Engineer: How can a binder cover exposed hydrophobic side chains while accommodating the charges and backbone groups among them? That is the problem for this 79-residue minibinder against the PI-PLC X-box domain of Saccharomyces cerevisiae 1-phosphatidylinositol 4,5-bisphosphate phosphodiesterase 1.

Target: YSKPLNHYFIASSHNTYLLGKQIAETPSVEGYIQVLQQGCRCVEIDIWDGENGPVVCHGFLTSAIPLKTVIRVIKKYAFITSPYPLIISLEINCNKDNQKLASLIMREVLAEQLYFVGTRTDKLPSPRELKHKILLKSK

Starting binder: RRRDPRISVAEARRLARNIRSDSQAIDLLLLLLFLADDKENTPPADARAYSRLAKNIAFKYFDFSNLPPAFVEGLLRAR

Structure prediction before any mutation:
């Protein structure tokens, strides 16, 4: 038995991967919700310095969204279509203080769902342990 | 169009050697995790092989190596 979600992994994961990248170019709360609802398993987040902490935006003319707002949306919608990992591809363009704040936001909001494939050591032990986990990577 | 993409361990190894993009790495990682978890249709030896390949892809393509040190330090604070 092997039918449910994996029938569209190859094609729809590729398509939703592109959507997850495109959302980072003009980020919006509604955009992140929509791509996650469509089954996206990788979203991109570009983190910048904002007036009141780290924000998500792209370039010089996009609206800035508080990072915490984006991470809360991701927590809520990450697993509505799939129990398998969601990857967050991060571009960190903020100062060290906001890097620390961003890390705290990630830990506090995502909590036990964060899984760290951190160093060259193997920290990815089994597929069962990765269900309902969020992986972070560098863009 | 929505077909079960079960692949053999040999084909999985070939695909892993030929990853050319982040999209391919993500697709293959997720497929391997599903195949390894599908205990009714995946023999234990194959499940172990799929799990090993998934681990190697995750380690190679999805580690922390390029994230800024202050961010990584904050993520790994004891809790």
């Amino acid at each position: 038995y092997s039918k449910p979600l994996n029938h569209y992994f190859i094609a729809s994961s590729h398509n939703t991967y592109l959507l997850g990248k495109q959302i980072a170019e003009t980020p919006s709360v509604e955009g992140y919700i929509q791509v996650l609802q469509q089954g996206c398993r990788c979203v991109e987040i570009d983190i910048w310095d904002g007036e009141n902490g780290p924000v998500v935006c792209h370039g010089f003319l996009t609206s800035a969204i508080p990072l915490k707002t984006v991470i809360r949306v991701i927590k809520k919608y990450a697993f509505i279509t799939s129990p398998y990992p969601l990857i967050i591809s991060l571009e960190i363009n903020c100062n060290k203080d906001n890097q620390k704040l961003a890390s705290l936001i990630m830990r506090e909001v995502l909590a036990e769902q964060l899984y760290f494939v951190g160093t060259r050591t193997d920290k990815l032990p089994s597929p069962r342990e990765l269900k309902h986990k969020i992986l972070l990577k560098s863009k | 169009r929505r077909r079960d993409p079960r692949i053999s361990v040999a084909e999985a190894r070939r695909l892993a050697r030929n990853i050319r993009s982040d999209s391919q790495a993500i697709d293959l990682l997720l497929l391997l995790l599903f195949l390894a978890d599908d205990k009714e249709n995946t023999p234990p030896a194959d499940a172990r092989a799929y799990s090993r390949l998934a681990k190697n892809i995750a380690f190679k393509y999805f580690d922390f190596s390029n994230l800024p040190p202050a961010f990584v330090e904050g993520l790994l604070r004891a809790r």

Analyst: All structures and outcomes here are computed rather than measured, with each effect reflecting how a predicted interface is rated. Each trial is compared with the parent, the best design so far.

Engineer: What does F34Y+L67N do to the binder?

Analyst: It is expected to be about as strong a binder as the start, which remains the parent. In helix 2, tyrosine keeps phenylalanine's contact with target Y84. The polar loop residue N67 trades target L90 and K137 for I92.

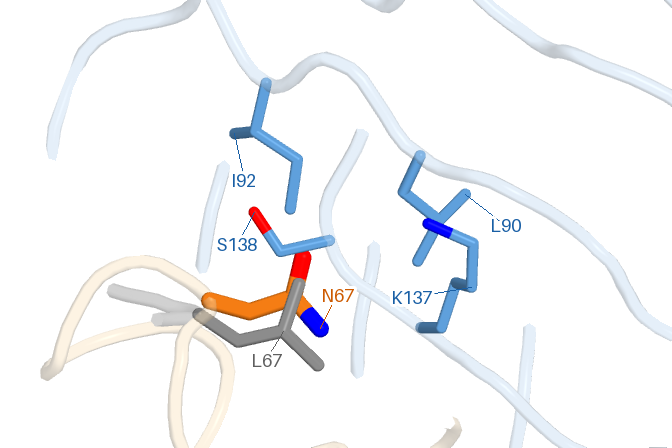
L67N beside target L90, I92, K137 and S138, with the old side chain gray, the new one orange and target residues blue. Only one of the repeated predictions is pictured each time, with dashes for its possible hydrogen bonds; a bond that most other predictions lack is treated as absent in the text.

Engineer: And R3T+F34H+G74H?

Analyst: Predicted binding is about level, so the parent stays. T3 only grazes the target. H34 adds target I10 and H74 reaches target K100, but binder L33 loses target P127 and L130, perhaps offsetting those gains.

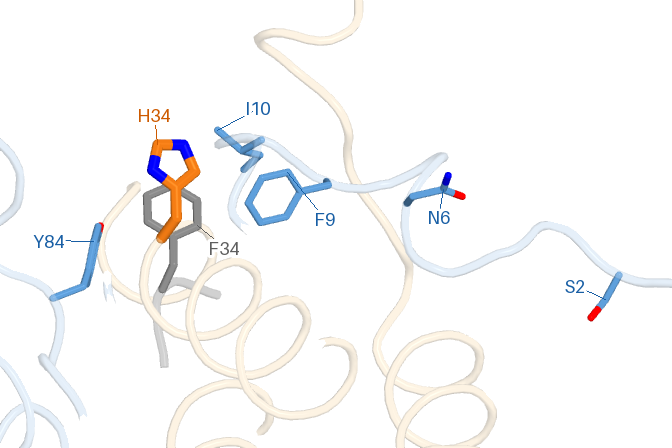
F34H near target F9, I10 and Y84.

Engineer: What about S51V+D63M?

Analyst: This is expected to be a weaker binder. Position 51 still meets target P127, and methionine rests against target V117 and G118, which aspartate only brushed. However, the pose shifts, and helix 2 loses its packing against target Y17.

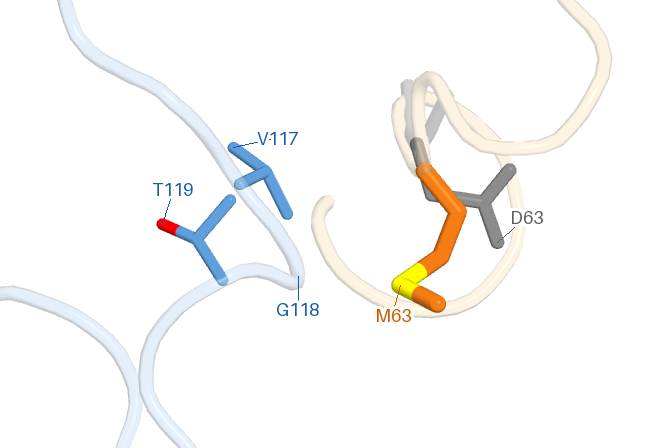
D63M beside target V117, G118 and T119.

Engineer: How does F62G+L67F fare?

Analyst: A far weaker binder is expected. F67 reaches additional hydrophobic residues, but glycine removes the ring that lay against target I87 and K137. It may also loosen helix 3, though this trial cannot separate the mutations.

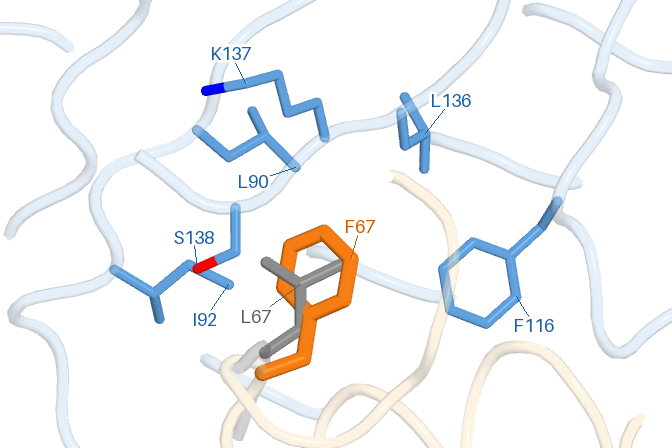
L67F among target L90, I92, F116 and L136.

Engineer: And D22Q alone?

Analyst: It is expected to be a slightly weaker binder. The salt bridge from helix 2 to target K137 becomes a hydrogen bond, and the pose moves. A negative charge seems to suit that lysine better than a neutral amide.

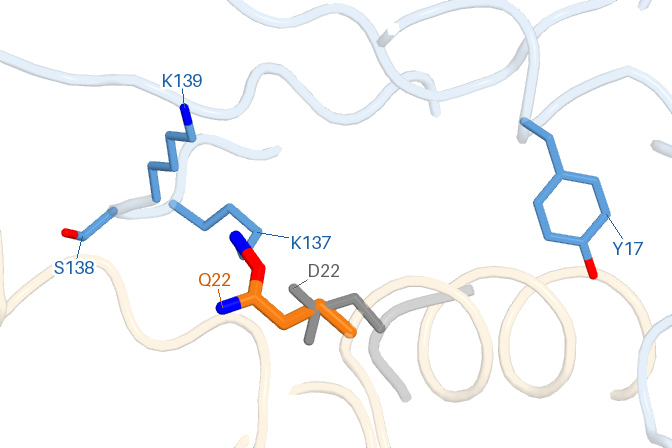
D22Q near target Y17 and K137.

Engineer: What comes of A58L+D63P?

Analyst: The pair is expected to make a slightly stronger binder and becomes the parent. In helix 3, leucine keeps target V117 and extends to L130, plausibly filling hydrophobic space. Proline hardly touches the target but may stiffen its loop. Either could contribute.

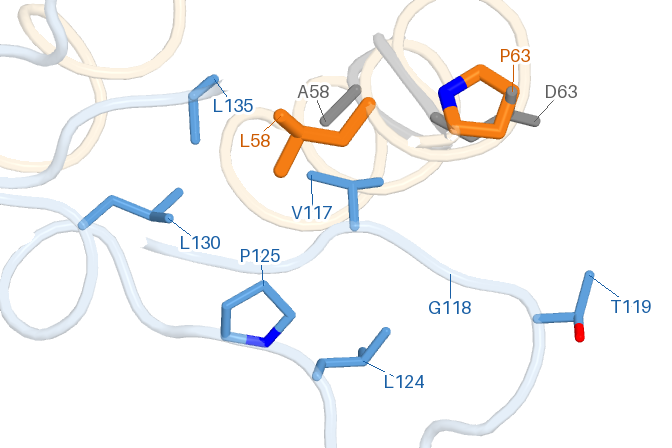
A58L+D63P near target V117, G118 and L130.

Engineer: What about Q24F+R79F?

Analyst: Expect a weaker binder. Each ring inherits the old partner, target L5 for position 24 and target F116 for 79. Meanwhile the binder shifts and its I26 loses target Y17 and C42, which may explain the cost.

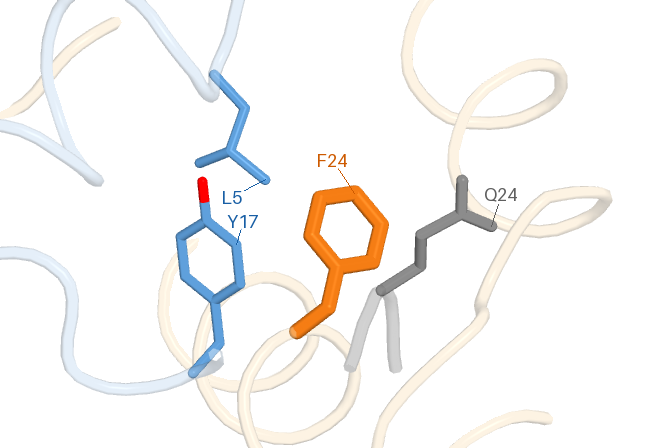
Q24F beside target L5 and Y17.

Engineer: And I7F+Q24N+F59E?

Analyst: This should be a comparable binder, and it is not kept. Position 7 loses target Y8, position 24 loses target L5, and position 59 gives up packing on target V117 and G118. Those contacts appear dispensable, or are compensated elsewhere.

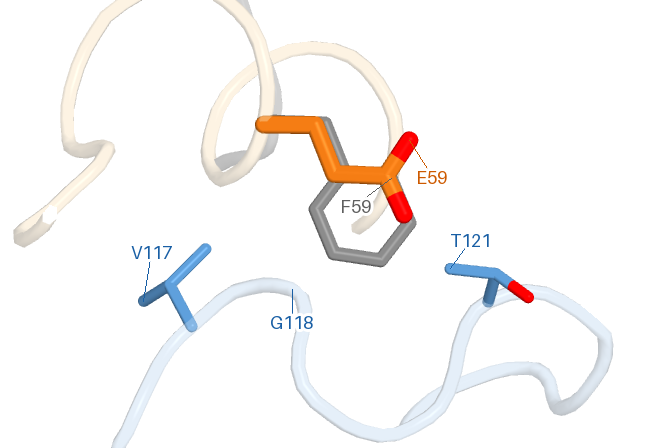
F59E near target V117, G118 and T121.

Engineer: How about D4F+K39Y+F71L?

Analyst: The result is expected to be a weaker binder. F4 makes little contact, and Y39 replaces a repulsion near target R128 with a hydrogen bond. In helix 4, however, leucine loses the ring's contacts with target L90, Q99, M106 and L136. An underfilled pocket is a likely cause, though not an isolated one.

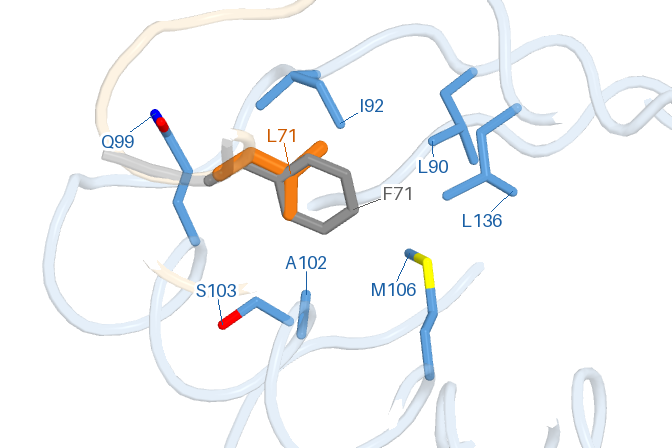
F71L among target L90, I92, M106 and L136.

Engineer: What does L67F do by itself?

Analyst: Predicted strength is essentially unchanged, so leucine stays. The ring adds target I92 to leucine's contacts without evident benefit. That points toward F62G as the problem in the earlier pair, although the parent differs.

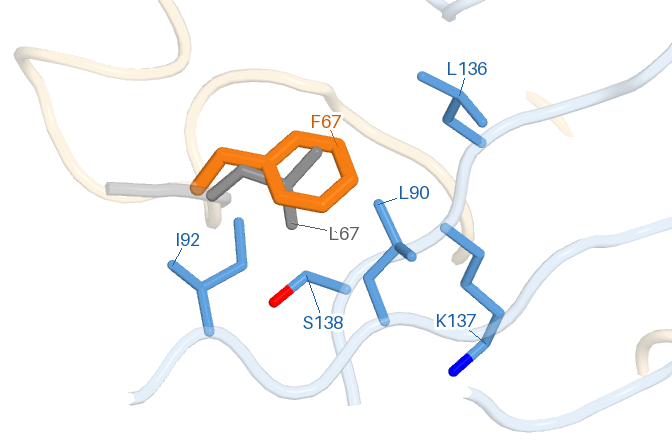
L67F beside target L90, I92 and L136.

Engineer: And D22L+K55L+F71Y?

Analyst: Together they are expected to give a weaker binder. L55 keeps target L124 and P125, but L22 forfeits the salt bridge to target K137, and Y71 loses target M106 and L136 as the pose shifts. Both the missing charge and a hydroxyl in a greasy pocket could hurt.

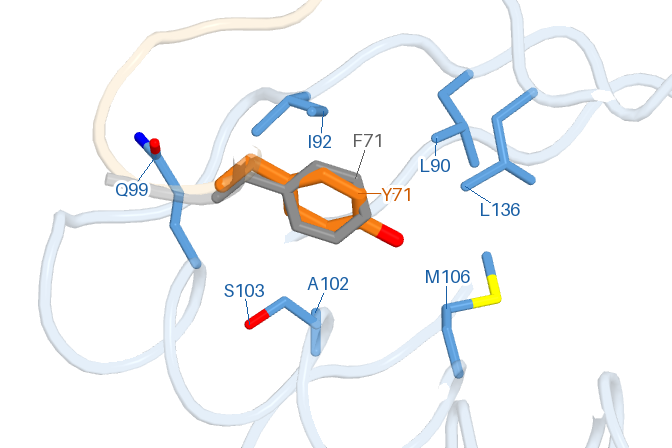
F71Y among target L90, S103, M106 and L136.

Engineer: What happens with L33F?

Analyst: It is expected to be a far weaker binder. This helix 2 position still touches target Y84, P85, P127 and L130, so its own contacts do not explain the drop. Its neighbor F34 loses target Y84, suggesting that the larger ring disturbs a close fit.

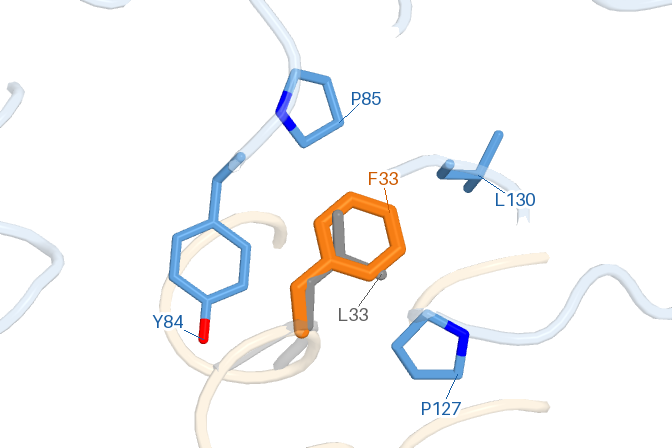
L33F among target Y84, P85, P127 and L130.

Engineer: And L15W+F34P?

Analyst: Neither a stronger nor a weaker binder is expected, and the parent stands. Tryptophan in helix 1 trades target Y8 for P4 and a hydrogen bond to the target's K3 backbone. Even proline keeps target Y84, so position 34 looks permissive.

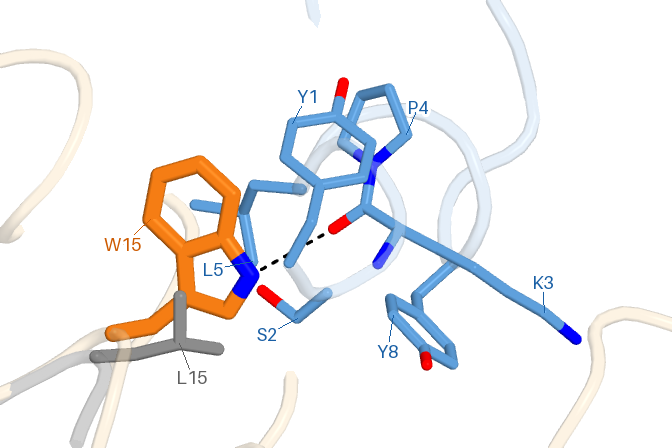
L15W near target K3, P4, L5 and Y8.

Engineer: What about R79W?

Analyst: It is expected to be a similar binder and is not carried forward. Both side chains lie against target F116, and a ring at the binder's tail seems to offer nothing extra.

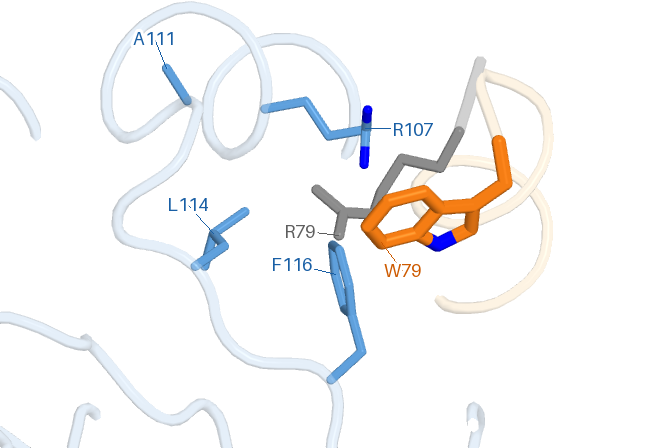
R79W near target R107 and F116.

Engineer: How does L29F+K55G fare?

Analyst: A slightly stronger binder is expected, making this the parent. Leucine had no steady partner, whereas F29 reaches from helix 2 to target P85, L130 and L135. Covering that hydrophobic patch may outweigh the packing on target L124 and P125 that glycine surrenders.

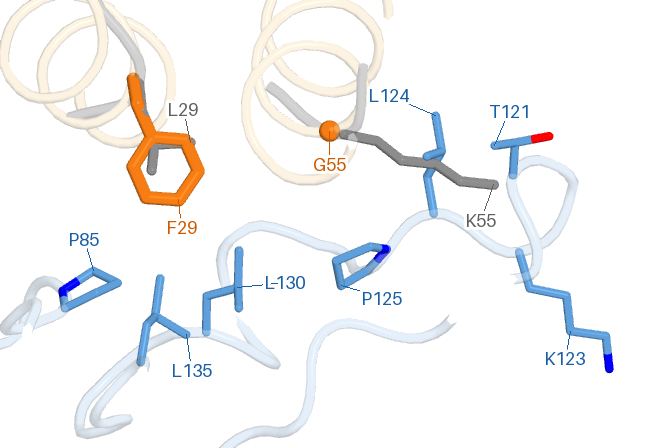
L29F+K55G near target P85, L124, L130 and L135.

Engineer: And L67Y?

Analyst: That is expected to be a weaker binder. Tyrosine keeps leucine's partners and adds hydrogen bonds to the backbone of target L136, K137 and S138. Since phenylalanine was tolerated, those bonds may fail to repay the cost of stripping water from the hydroxyl.

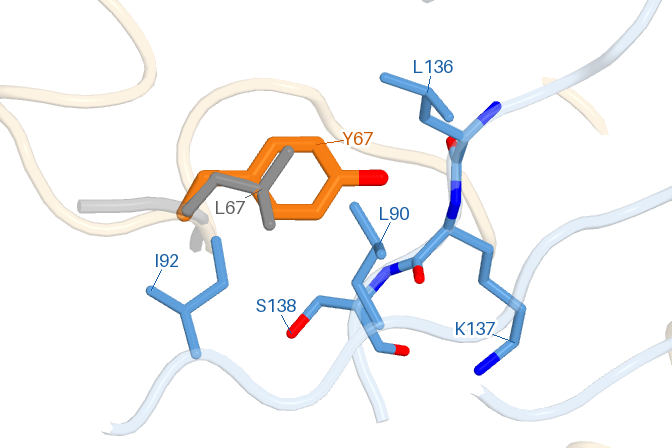
L67Y beside target L136, K137 and S138.

Engineer: What about S23E+L67F?

Analyst: Expected binding hardly moves, so the parent stays. Serine only skimmed target H14, while glutamate rests on target Y17, and F67 again adds target I92. Extra contacts alone do not ensure a predicted gain.

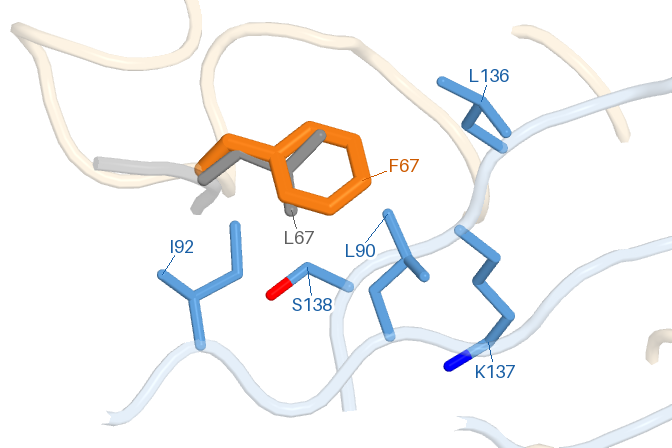
L67F near target L90, I92 and K137.

Engineer: What does F64I do?

Analyst: It is expected to be a stronger binder and becomes the parent. This loop position keeps target F116 and regains a backbone-to-backbone hydrogen bond with target V117, present in the starting design. The smaller, branched side chain may let the two backbones settle together.

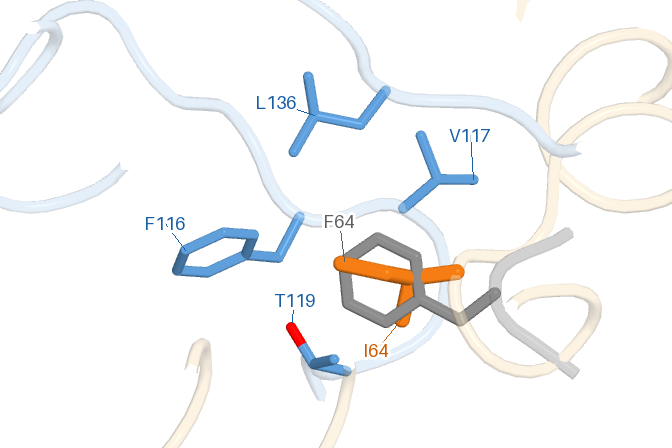
F64I beside target F116, V117 and T119.

Engineer: And S51A+F59E+F62M?

Analyst: These helix 3 mutations are expected to yield a slightly stronger binder, and all are kept. Alanine retains target P127, while glutamate keeps target L124 but loses V117 and P125. Flexible methionine touches target I87 as well as K137, possibly fitting better than the ring, but no mutation can take sole credit.

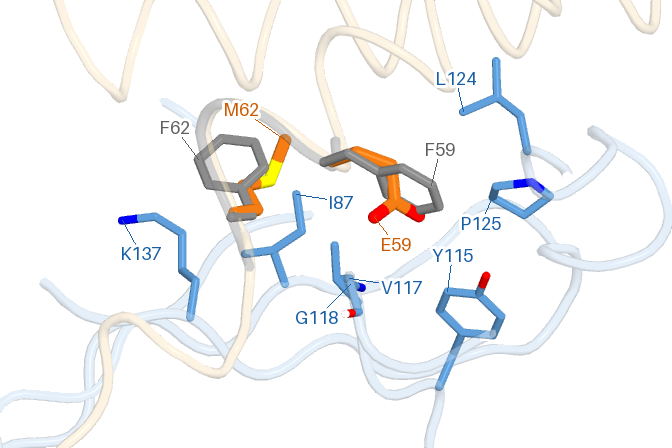
F59E+F62M near target I87, L124 and K137.

Engineer: Which design ranks best overall?

Analyst: The one carrying L29F+S51A+K55G+A58L+F59E+F62M+D63P+F64I. It is expected to be a far stronger binder than the start, and its interface is predicted with confidence.

Final binder: RRRDPRISVAEARRLARNIRSDSQAIDLFLLLLFLADDKENTPPADARAYARLAGNILEKYMPISNLPPAFVEGLLRAR

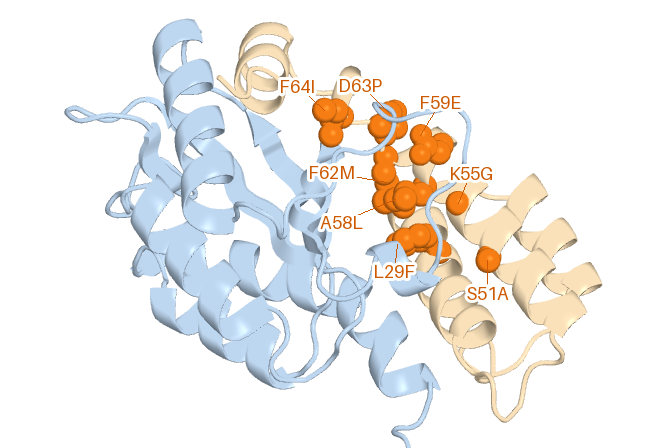
The final complex, with the target pale blue, the binder pale orange and side chains that differ from the start as orange spheres.

Engineer: So what does this target want from a binder?

Analyst: The predictions favor hydrophobic side chains sized to their sites. Binder F29, L33 and L58 surround target L130, M62 covers target I87, and F71 fills the pocket lined by target L90, M106 and L136. Single mutations give the clearest support for leucine at 33 and isoleucine at 64, whose backbone pairs with target V117.

They also favor an acid at binder position 22, facing target K137. Binder D37 pairs with target K131, and binder L75 lies against target F116 and L136, though neither is varied. Position 34 is tolerant, as is 67 apart from tyrosine.

The predictions argue against phenylalanine at 33, tyrosine at 67 and removing the charge at 22. Less certainly, because other mutations accompany them, they also disfavor glycine at 62 and leucine or tyrosine at 71.